# Editing a nanobody against a ferredoxin subunit

The target was the ferredoxin subunit of a non-heme iron oxygenase from Chloroflexota.

Target sequence: MSEFVKVGTIHDVAPGRPLIHDFDYDTVAIFQVGDEYFCIEDLCTHEEYPLSEGQQEDCRVECPLHGSWFNLRSGEALNLPAVKAVRTFEIKVEGEDLYVREPENVW

Starting nanobody, numbered sequentially along the chain: QVQLVESGGGSAQPGGSLRLSCAVSGSIGGPSYYGWFRQAPGKQRELVARIYRARERINYADSVKGRFTISRDNGWNTVYLQSNSLKPEDSAVYYCNVRLYDDEEDGKYLYWGQGTQVTVSS

Predicted structure:
């Protein structure tokens, strides 16, 4: 099991303003929905455009390239042209600090 | 077929500079990002710098911030690593890589060059 890595604080993210964190092999984006935080792979599964550049509405984010929406909790693609889910990552808040479990290298 | 060819490695004195180049050809669509990694003997391969095609966002490893600069030509056919203020700790084989996603093969693809040696005298 990979370890949790501090990626920032609750002040580095807001609804509509995700936090991006780079691991060696993957880049993740952290989104805030109310008092919850969700961490997903920052590349749309259709053409690998960054989801952090898209519009957030509640618990979903739009890839700005072709308009597919993704569920921030599950990673599921909600409409065409994307059909595959993006990867999701375990995230926790301790105090004001945000931690993400380092992604497994699936390459 | 995607091909990556590194060049520009060699020997340097401490405080010196080297400019690494990576020629990228044969990609199907543009890569999501272009990266430089390095591996010293007995150590794990580590990220040095990465540039994303979208918005040209750049990430540097802490150990090279302020000393190394990643860049590209206008056509994204060559990416560079300008390596300044070199230290003996920078000695490693440097690899360039690109990330492509191929829906038809149901996978993510990391493509690597063969590597170029950088040696900084102690």
């Amino acid at each position: 099991m990979s370890e949790f890595v501090k990626v920032g604080t609750i002040h580095d993210v807001a609804p509509g303003r995700p936090l991006i964190h780079d691991f060696d092999y993957d880049t993740v984006a952290i989104f805030q929905v109310g008092d919850e935080y969700f961490c997903i792979e920052d590349l749309c599964t259709h053409e690998e455009y960054p989801l952090s550049e898209g519009q957030q509405e509640d618990c979903r984010v739009e890839c700005p390239l072709h308009g597919s929406w993704f569920n921030l909790r599950s990673g599921e693609a909600l409409n065409l042209p994307a059909v595959k889910a993006v990867r999701t990552f375990e995230i926790k808040v301790e105090g004001e600090d945000l931690y993400v479990r380092e992604p497994e290298n699936v390459w | 077929q995607v091909q990556l060819v590194e060049s520009g490695g060699g020997s340097a004195q401490p405080g010196g500079s080297l400019r690494l180049s990576c020629a990228v050809s044969g990609s199907i669509g543009g890569p999501s990002y272009y990266g430089w990694f390095r591996q010293a003997p007995g150590k794990q391969r580590e990220l040095v710098a990465r540039i994303y095609r979208a918005r040209e966002r750049i990430n540097y490893a802490d150990s090279v911030k302020g000393r190394f600069t990643i860049s590209r030509d206008n056509g994204w056919n060559t990416v560079y690593l300008q390596s300044n203020s070199l230290k003996p700790e920078d000695s490693a084989v440097y690899y360039c890589n690109v990330r492509l996603y191929d829906d038809e093969e149901d996978g993510k693809y990391l493509y690597w060059g063969q590597g170029t040696q950088v040696t900084v005298s102690s």

Every structure and binding change here is a computer prediction, not an experimental observation.

## p.Tyr52Arg and p.Asp103Lys

We begin with p.Tyr52Arg in CDR2 and p.Asp103Lys in CDR3, which together were predicted to strengthen binding clearly. The binder's Tyr52 had hydrogen-bonded to target Asp22 and Thr27. Arginine rested against Thr27 and reached target Asp42, forming a salt bridge and a backbone hydrogen bond. Position 103 had no lasting contact either way.

Arginine's reach toward an acid is a plausible explanation, but the edits came together, and both made the binder more positive against an acidic surface. This mutant became the working design.

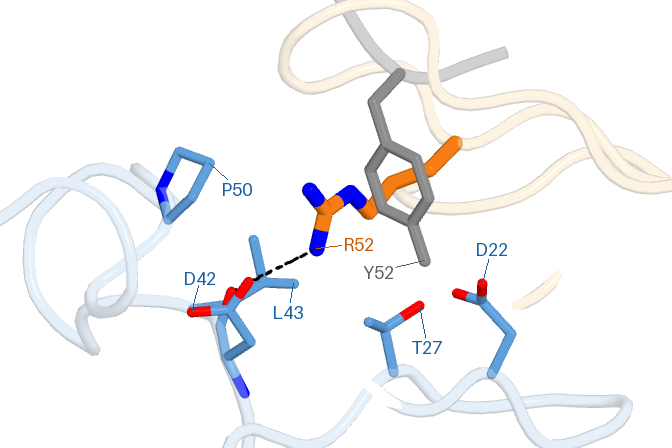
Here is p.Tyr52Arg near target Asp22, Thr27 and Asp42, with the old side chain gray, the new one orange and target residues blue. In every panel, a dashed line is a polar contact in that particular model; a bond that most other predictions lack is treated as absent in the text.

## p.Tyr33Asn and p.Ala54Trp

With p.Tyr33Asn in CDR1 and p.Ala54Trp in CDR2, predicted binding was much weaker. The binder's Tyr33 had lain against target Asp26 and Leu43 and hydrogen-bonded to Thr27; the shorter asparagine only grazed Thr27. Trp54 kept alanine's contact with target Pro50 and added Tyr49 and the Glu48 backbone. Those gains apparently could not offset the losses, though either edit might have done harm. Neither was kept.

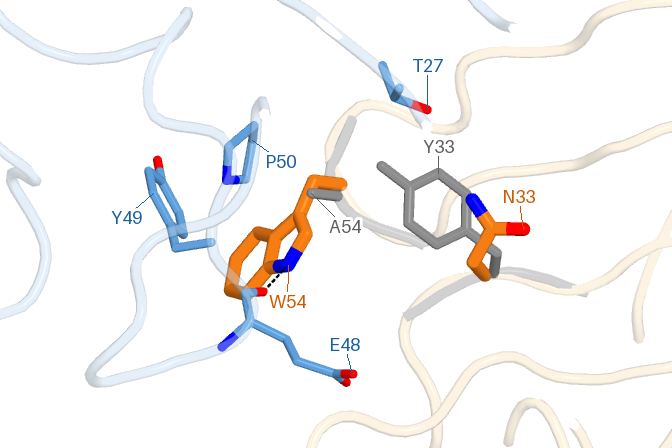
The edits p.Tyr33Asn and p.Ala54Trp appear by target Thr27, Glu48, Tyr49 and Pro50, with the old binder superposed on the new pose.

## p.Arg99Trp

The p.Arg99Trp mutant, edited in CDR3, was expected to be a far weaker binder. Arg99 had formed a salt bridge with target Asp26 and hydrogen-bonded to the Tyr25 backbone, despite sitting near the target's positive Arg87. The tryptophan mutant could not be placed reliably on the target. A rigid, neutral ring was probably a poor substitute for that charge.

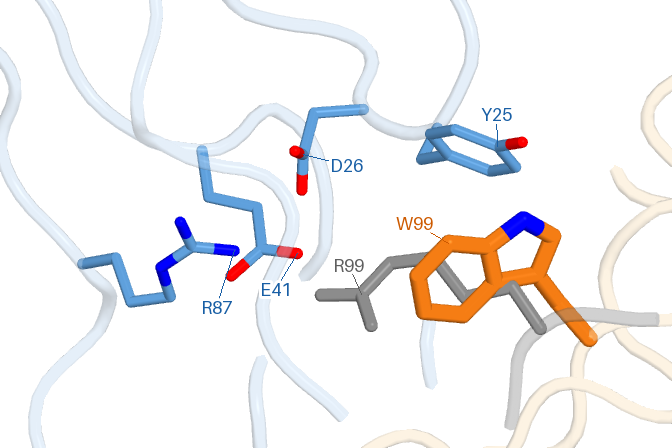
This shows p.Arg99Trp with target Tyr25, Asp26, Glu41 and Arg87.

## p.Arg57Gln and p.Tyr109Ala

Pairing p.Arg57Gln in CDR2 with p.Tyr109Ala in CDR3 sharply reduced predicted binding. The binder's Arg57 had made a salt bridge with target Asp22, whereas Tyr109 only brushed Glu104. No dependable complex emerged. Glutamine's lack of charge is a natural suspect, but the tyrosine might have supported its own loop.

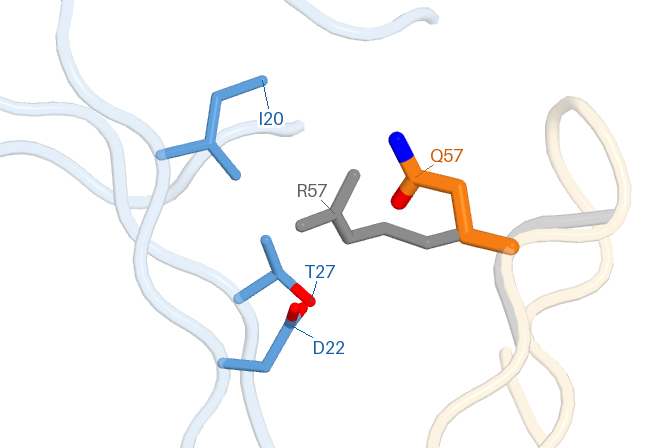
Overlaid on the earlier pose, p.Arg57Gln is drawn with target Ile20, Asp22 and Thr27.

## p.Tyr111Phe

After p.Tyr111Phe in CDR3, predicted binding was essentially unchanged. Neither ring held a persistent contact with the target, so the hydroxyl seemed to have little to do there. The working design kept tyrosine.

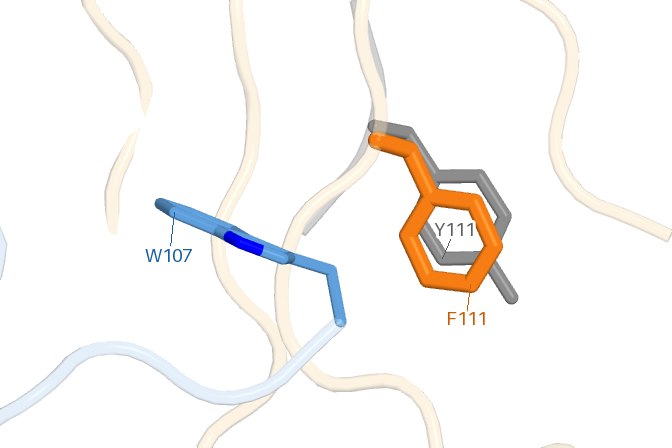
Target Trp107 accompanies p.Tyr111Phe in this view.

## p.Tyr33Asp

The single edit p.Tyr33Asp was predicted to weaken binding greatly, and left the binding mode uncertain. It removed the ring that had met target Asp26, Thr27 and Leu43, and put a negative charge toward Asp26. Both mutants with a short polar residue here had fared poorly, suggesting that tyrosine's size mattered.

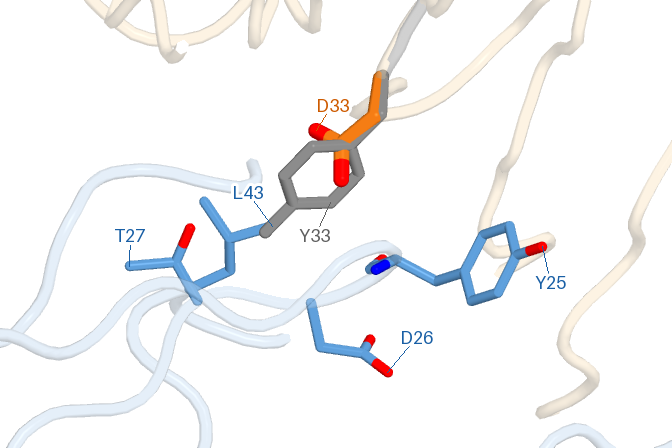
On the earlier pose, p.Tyr33Asp is shown beside target Asp26, Thr27 and Leu43.

## p.Arg50Ser

Predicted binding fell steeply with p.Arg50Ser in CDR2. Consider what the binder's Arg50 had been doing: it paired with target Asp22 and hydrogen-bonded to Thr27 and the backbone of Phe23, Asp24 and Asp26. Serine is presumably too short to span that network, and the mutant found no convincing fit.

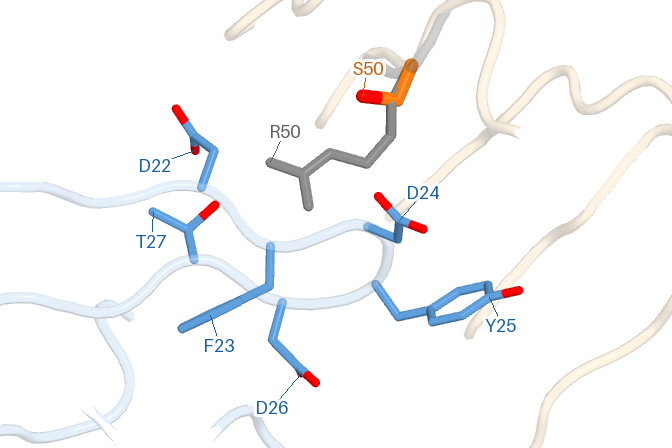
Superposed on the earlier pose, p.Arg50Ser appears with target Asp22 through Thr27.

## p.Lys108Tyr

The p.Lys108Tyr mutant, edited in CDR3, was expected to be a clearly stronger binder. In the working design, Lys108 had only skimmed target Trp107; tyrosine settled against it. Elsewhere, the binder's Arg50 gained contact with target Tyr25, while its Tyr33 lost a hydrogen bond to Thr27 and its Tyr101 left Glu48. Covering tryptophan's broad face with another ring probably outweighed those losses. This became the working design.

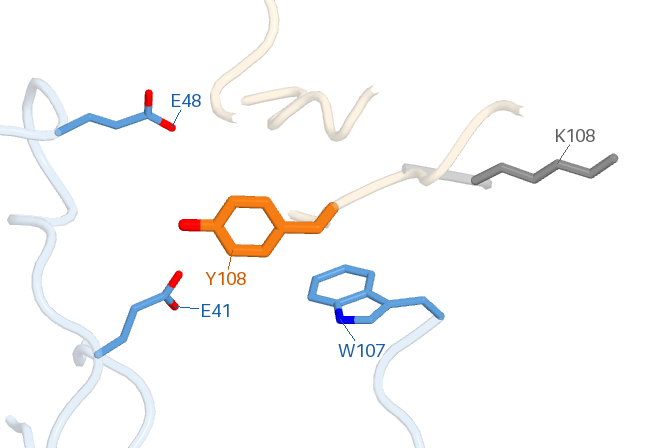
With the old binder overlaid on the new pose, p.Lys108Tyr is seen near target Glu41, Glu48 and Trp107.

## p.Arg55Thr and p.Tyr108Met

Combining p.Arg55Thr in CDR2 with p.Tyr108Met left predicted binding about the same. The binder's Arg55 had made a salt bridge with target Glu53, hydrogen-bonded to Tyr49 and leaned on Pro50; threonine merely brushed Pro50. Met108 maintained contact with target Trp107 and added Glu48. A nonaromatic hydrophobic residue thus seemed workable, although opposing effects could have cancelled. Neither edit was carried forward.

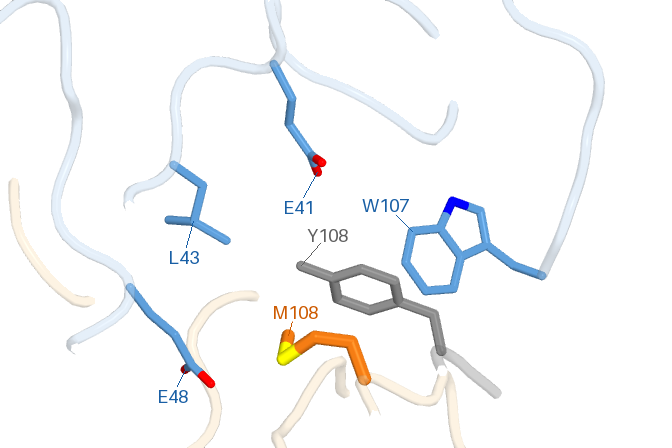
This view shows p.Tyr108Met with target Glu41, Leu43, Glu48 and Trp107.

## p.Arg99Leu

Predicted binding was far weaker with p.Arg99Leu, and no reliable arrangement was found. In the current working design, Arg99 bridged target Asp26 and Glu41 and lay against Trp107. Leucine is smaller than the tryptophan tried earlier, so the shared problem was probably loss of charge rather than bulk alone.

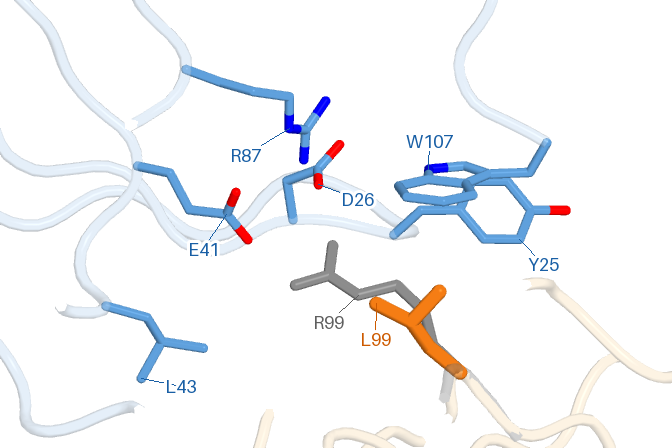
Laid onto the earlier pose, p.Arg99Leu sits among target Asp26, Glu41, Arg87 and Trp107.

## p.Ser32Asp and p.Arg50Tyr

Together, p.Ser32Asp in CDR1 and p.Arg50Tyr were predicted to weaken binding severely. The binder's Ser32 had hydrogen-bonded to target Glu48, which aspartate would tend to repel. Tyrosine, meanwhile, could hardly reproduce Arg50's salt bridge and backbone bonds. The mutant had no trustworthy placement, and either edit could have been responsible.

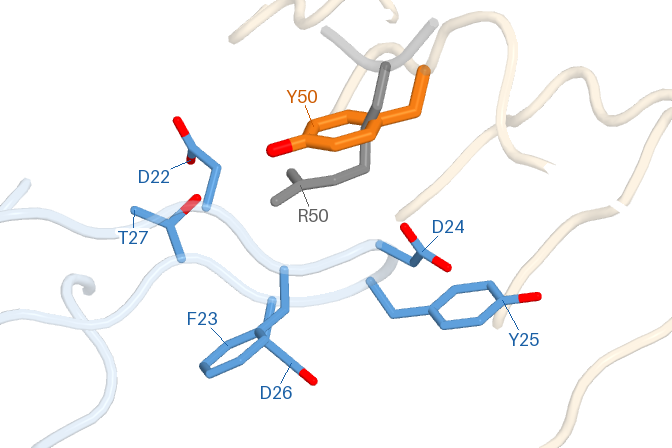
Target Asp22 through Thr27 are drawn with p.Arg50Tyr.

## p.Arg55Leu and p.Arg99Phe

The mutant carrying p.Arg55Leu and p.Arg99Phe was expected to be a much weaker binder. It gave up the charges facing target Glu53, Asp26 and Glu41, and could not be positioned with confidence. Earlier results at position 99 suggest that phenylalanine could account for this, leaving leucine's effect unknown.

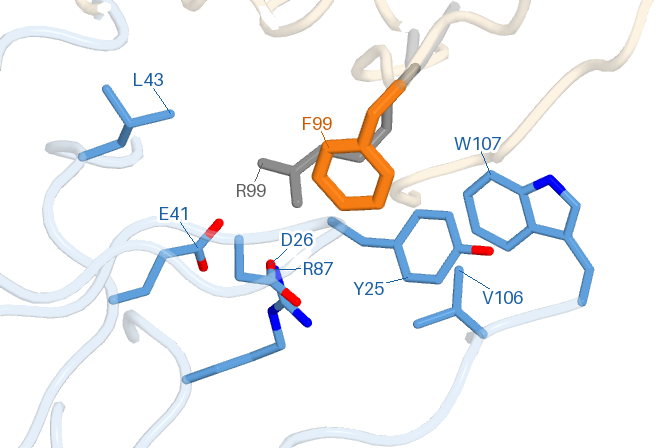
Here p.Arg99Phe appears with target Asp26, Glu41, Arg87 and Trp107.

## p.Arg52Gly

On its own, p.Arg52Gly greatly reduced predicted binding. The binder's Arg52 had held target Asp42 by both side chain and backbone, and touched Leu43. Glycine offers no side chain and may also loosen the loop; no well-defined complex remained. This supported a role for Arg52, without separating charge from size.

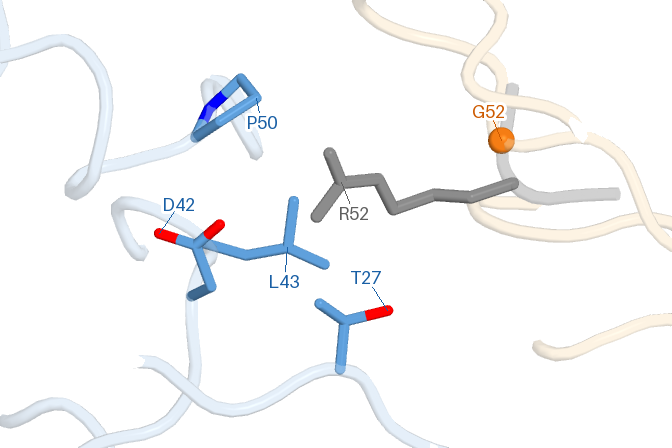
The close-up shows p.Arg52Gly with target Thr27, Asp42, Leu43 and Pro50.

## p.Arg55Gly and p.Tyr108Arg

With p.Arg55Gly and p.Tyr108Arg, predicted binding was far weaker and the mutant's placement uncertain. The first edit removed the side chain meeting target Tyr49, Pro50 and Glu53; the second replaced the ring on target Trp107 with a charge. Added flexibility or poorer hydrophobic contact could explain it. Notice that an extra positive charge at position 108 did not rescue the mutant.

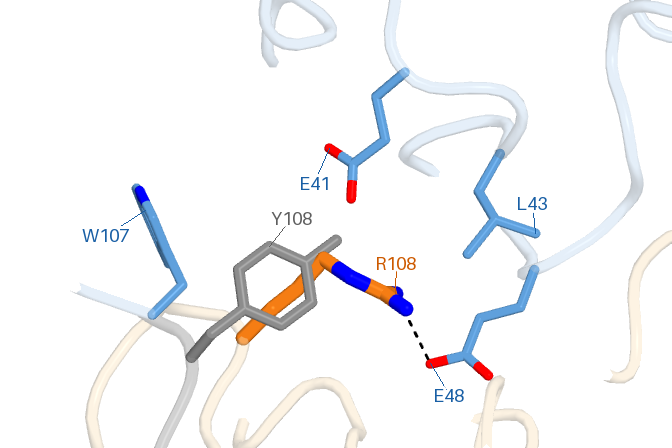
Target Glu41, Leu43, Glu48 and Trp107 are shown with p.Tyr108Arg.

## p.Arg57Tyr and p.Lys103Asn

The pair p.Arg57Tyr and p.Lys103Asn was predicted to weaken binding drastically, with no credible docking arrangement. The binder's Arg57 had rested on target Ile20 and paired with Asp22, while Lys103 only grazed His46. Losing the Asp22 salt bridge would fit both mutants at position 57, but each carried another edit.

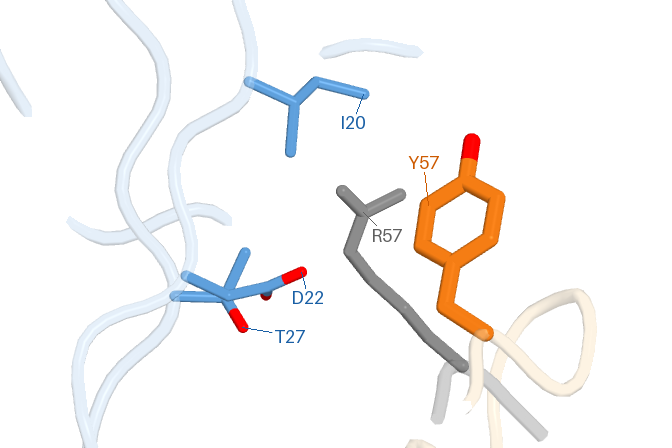
This is p.Arg57Tyr beside target Ile20, Asp22 and Thr27.

## p.Arg55Tyr and p.Asn59Thr

Predicted binding was heavily reduced by p.Arg55Tyr with p.Asn59Thr, both in CDR2. Yet Tyr55 still met target Tyr49, Pro50 and Glu53, though without the salt bridge, and Thr59 touched target Asp22 as asparagine had. Elsewhere, the binder's Arg53 lost its salt bridge to target Glu48, and its Arg50 left Tyr25. These contacts do not readily explain so large a drop.

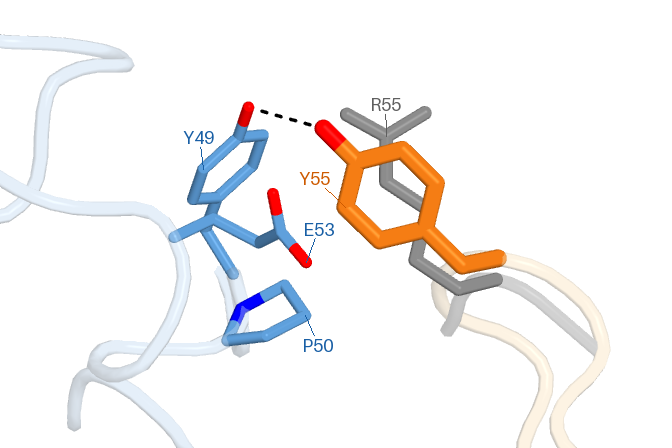
Target Tyr49, Pro50 and Glu53 are drawn around p.Arg55Tyr.

## p.Arg55Met

With p.Arg55Met alone, predicted binding was effectively unchanged. Methionine kept contact with target Pro50 but lost arginine's bonds to Tyr49 and Glu53. That salt bridge therefore seemed dispensable, and its loss alone was unlikely to explain the earlier drops. The working design retained arginine.

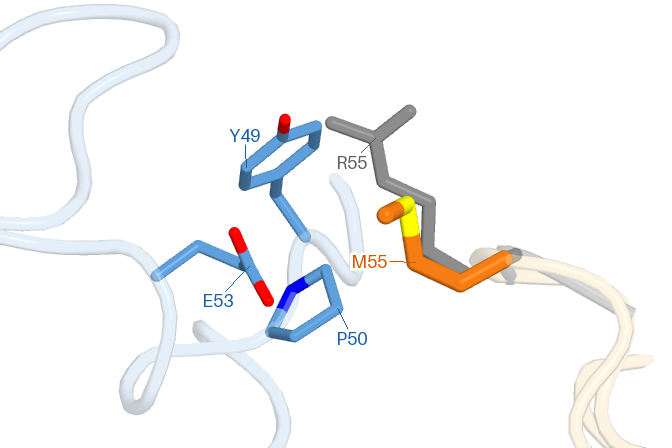
Here p.Arg55Met is shown with target Tyr49, Pro50 and Glu53.

## The resulting design and the target's preferences

The best design carried p.Tyr52Arg, p.Asp103Lys and p.Lys108Tyr. It was expected to be a much stronger binder than the starting nanobody, with moderate confidence in the modelled interface.

Final sequence: QVQLVESGGGSAQPGGSLRLSCAVSGSIGGPSYYGWFRQAPGKQRELVARIRRARERINYADSVKGRFTISRDNGWNTVYLQSNSLKPEDSAVYYCNVRLYDKEEDGYYLYWGQGTQVTVSS

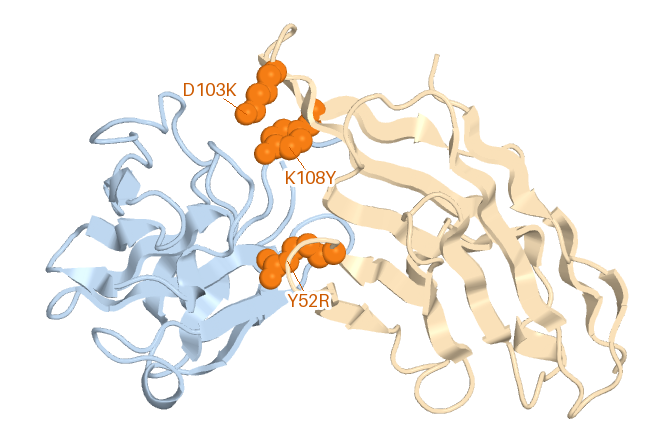
The whole final complex has the target in pale blue, the binder in pale orange and the changed side chains as orange spheres.

So what did the predictions favor? First, long, positive side chains reaching the target's acids: binder Arg50 at Asp22 and the adjoining backbone, Arg52 at Asp42, and Arg99 at Asp26 and Glu41. Arg57, also at Asp22, probably belongs with them, though it was never edited alone.

Second, they favored hydrophobic contact: binder Tyr33 against target Leu43, and tyrosine, or perhaps methionine, at position 108 against target Trp107. The binder's Phe37, Leu110 and Trp112 bordered target Tyr25 but went untested. Position 55 tolerated methionine, and position 111 phenylalanine.

The predictions argued against neutral replacements for the anchoring arginines and short polar residues at position 33. Less certainly, they disfavored an acid facing target Glu48 and a positive residue in place of Tyr108.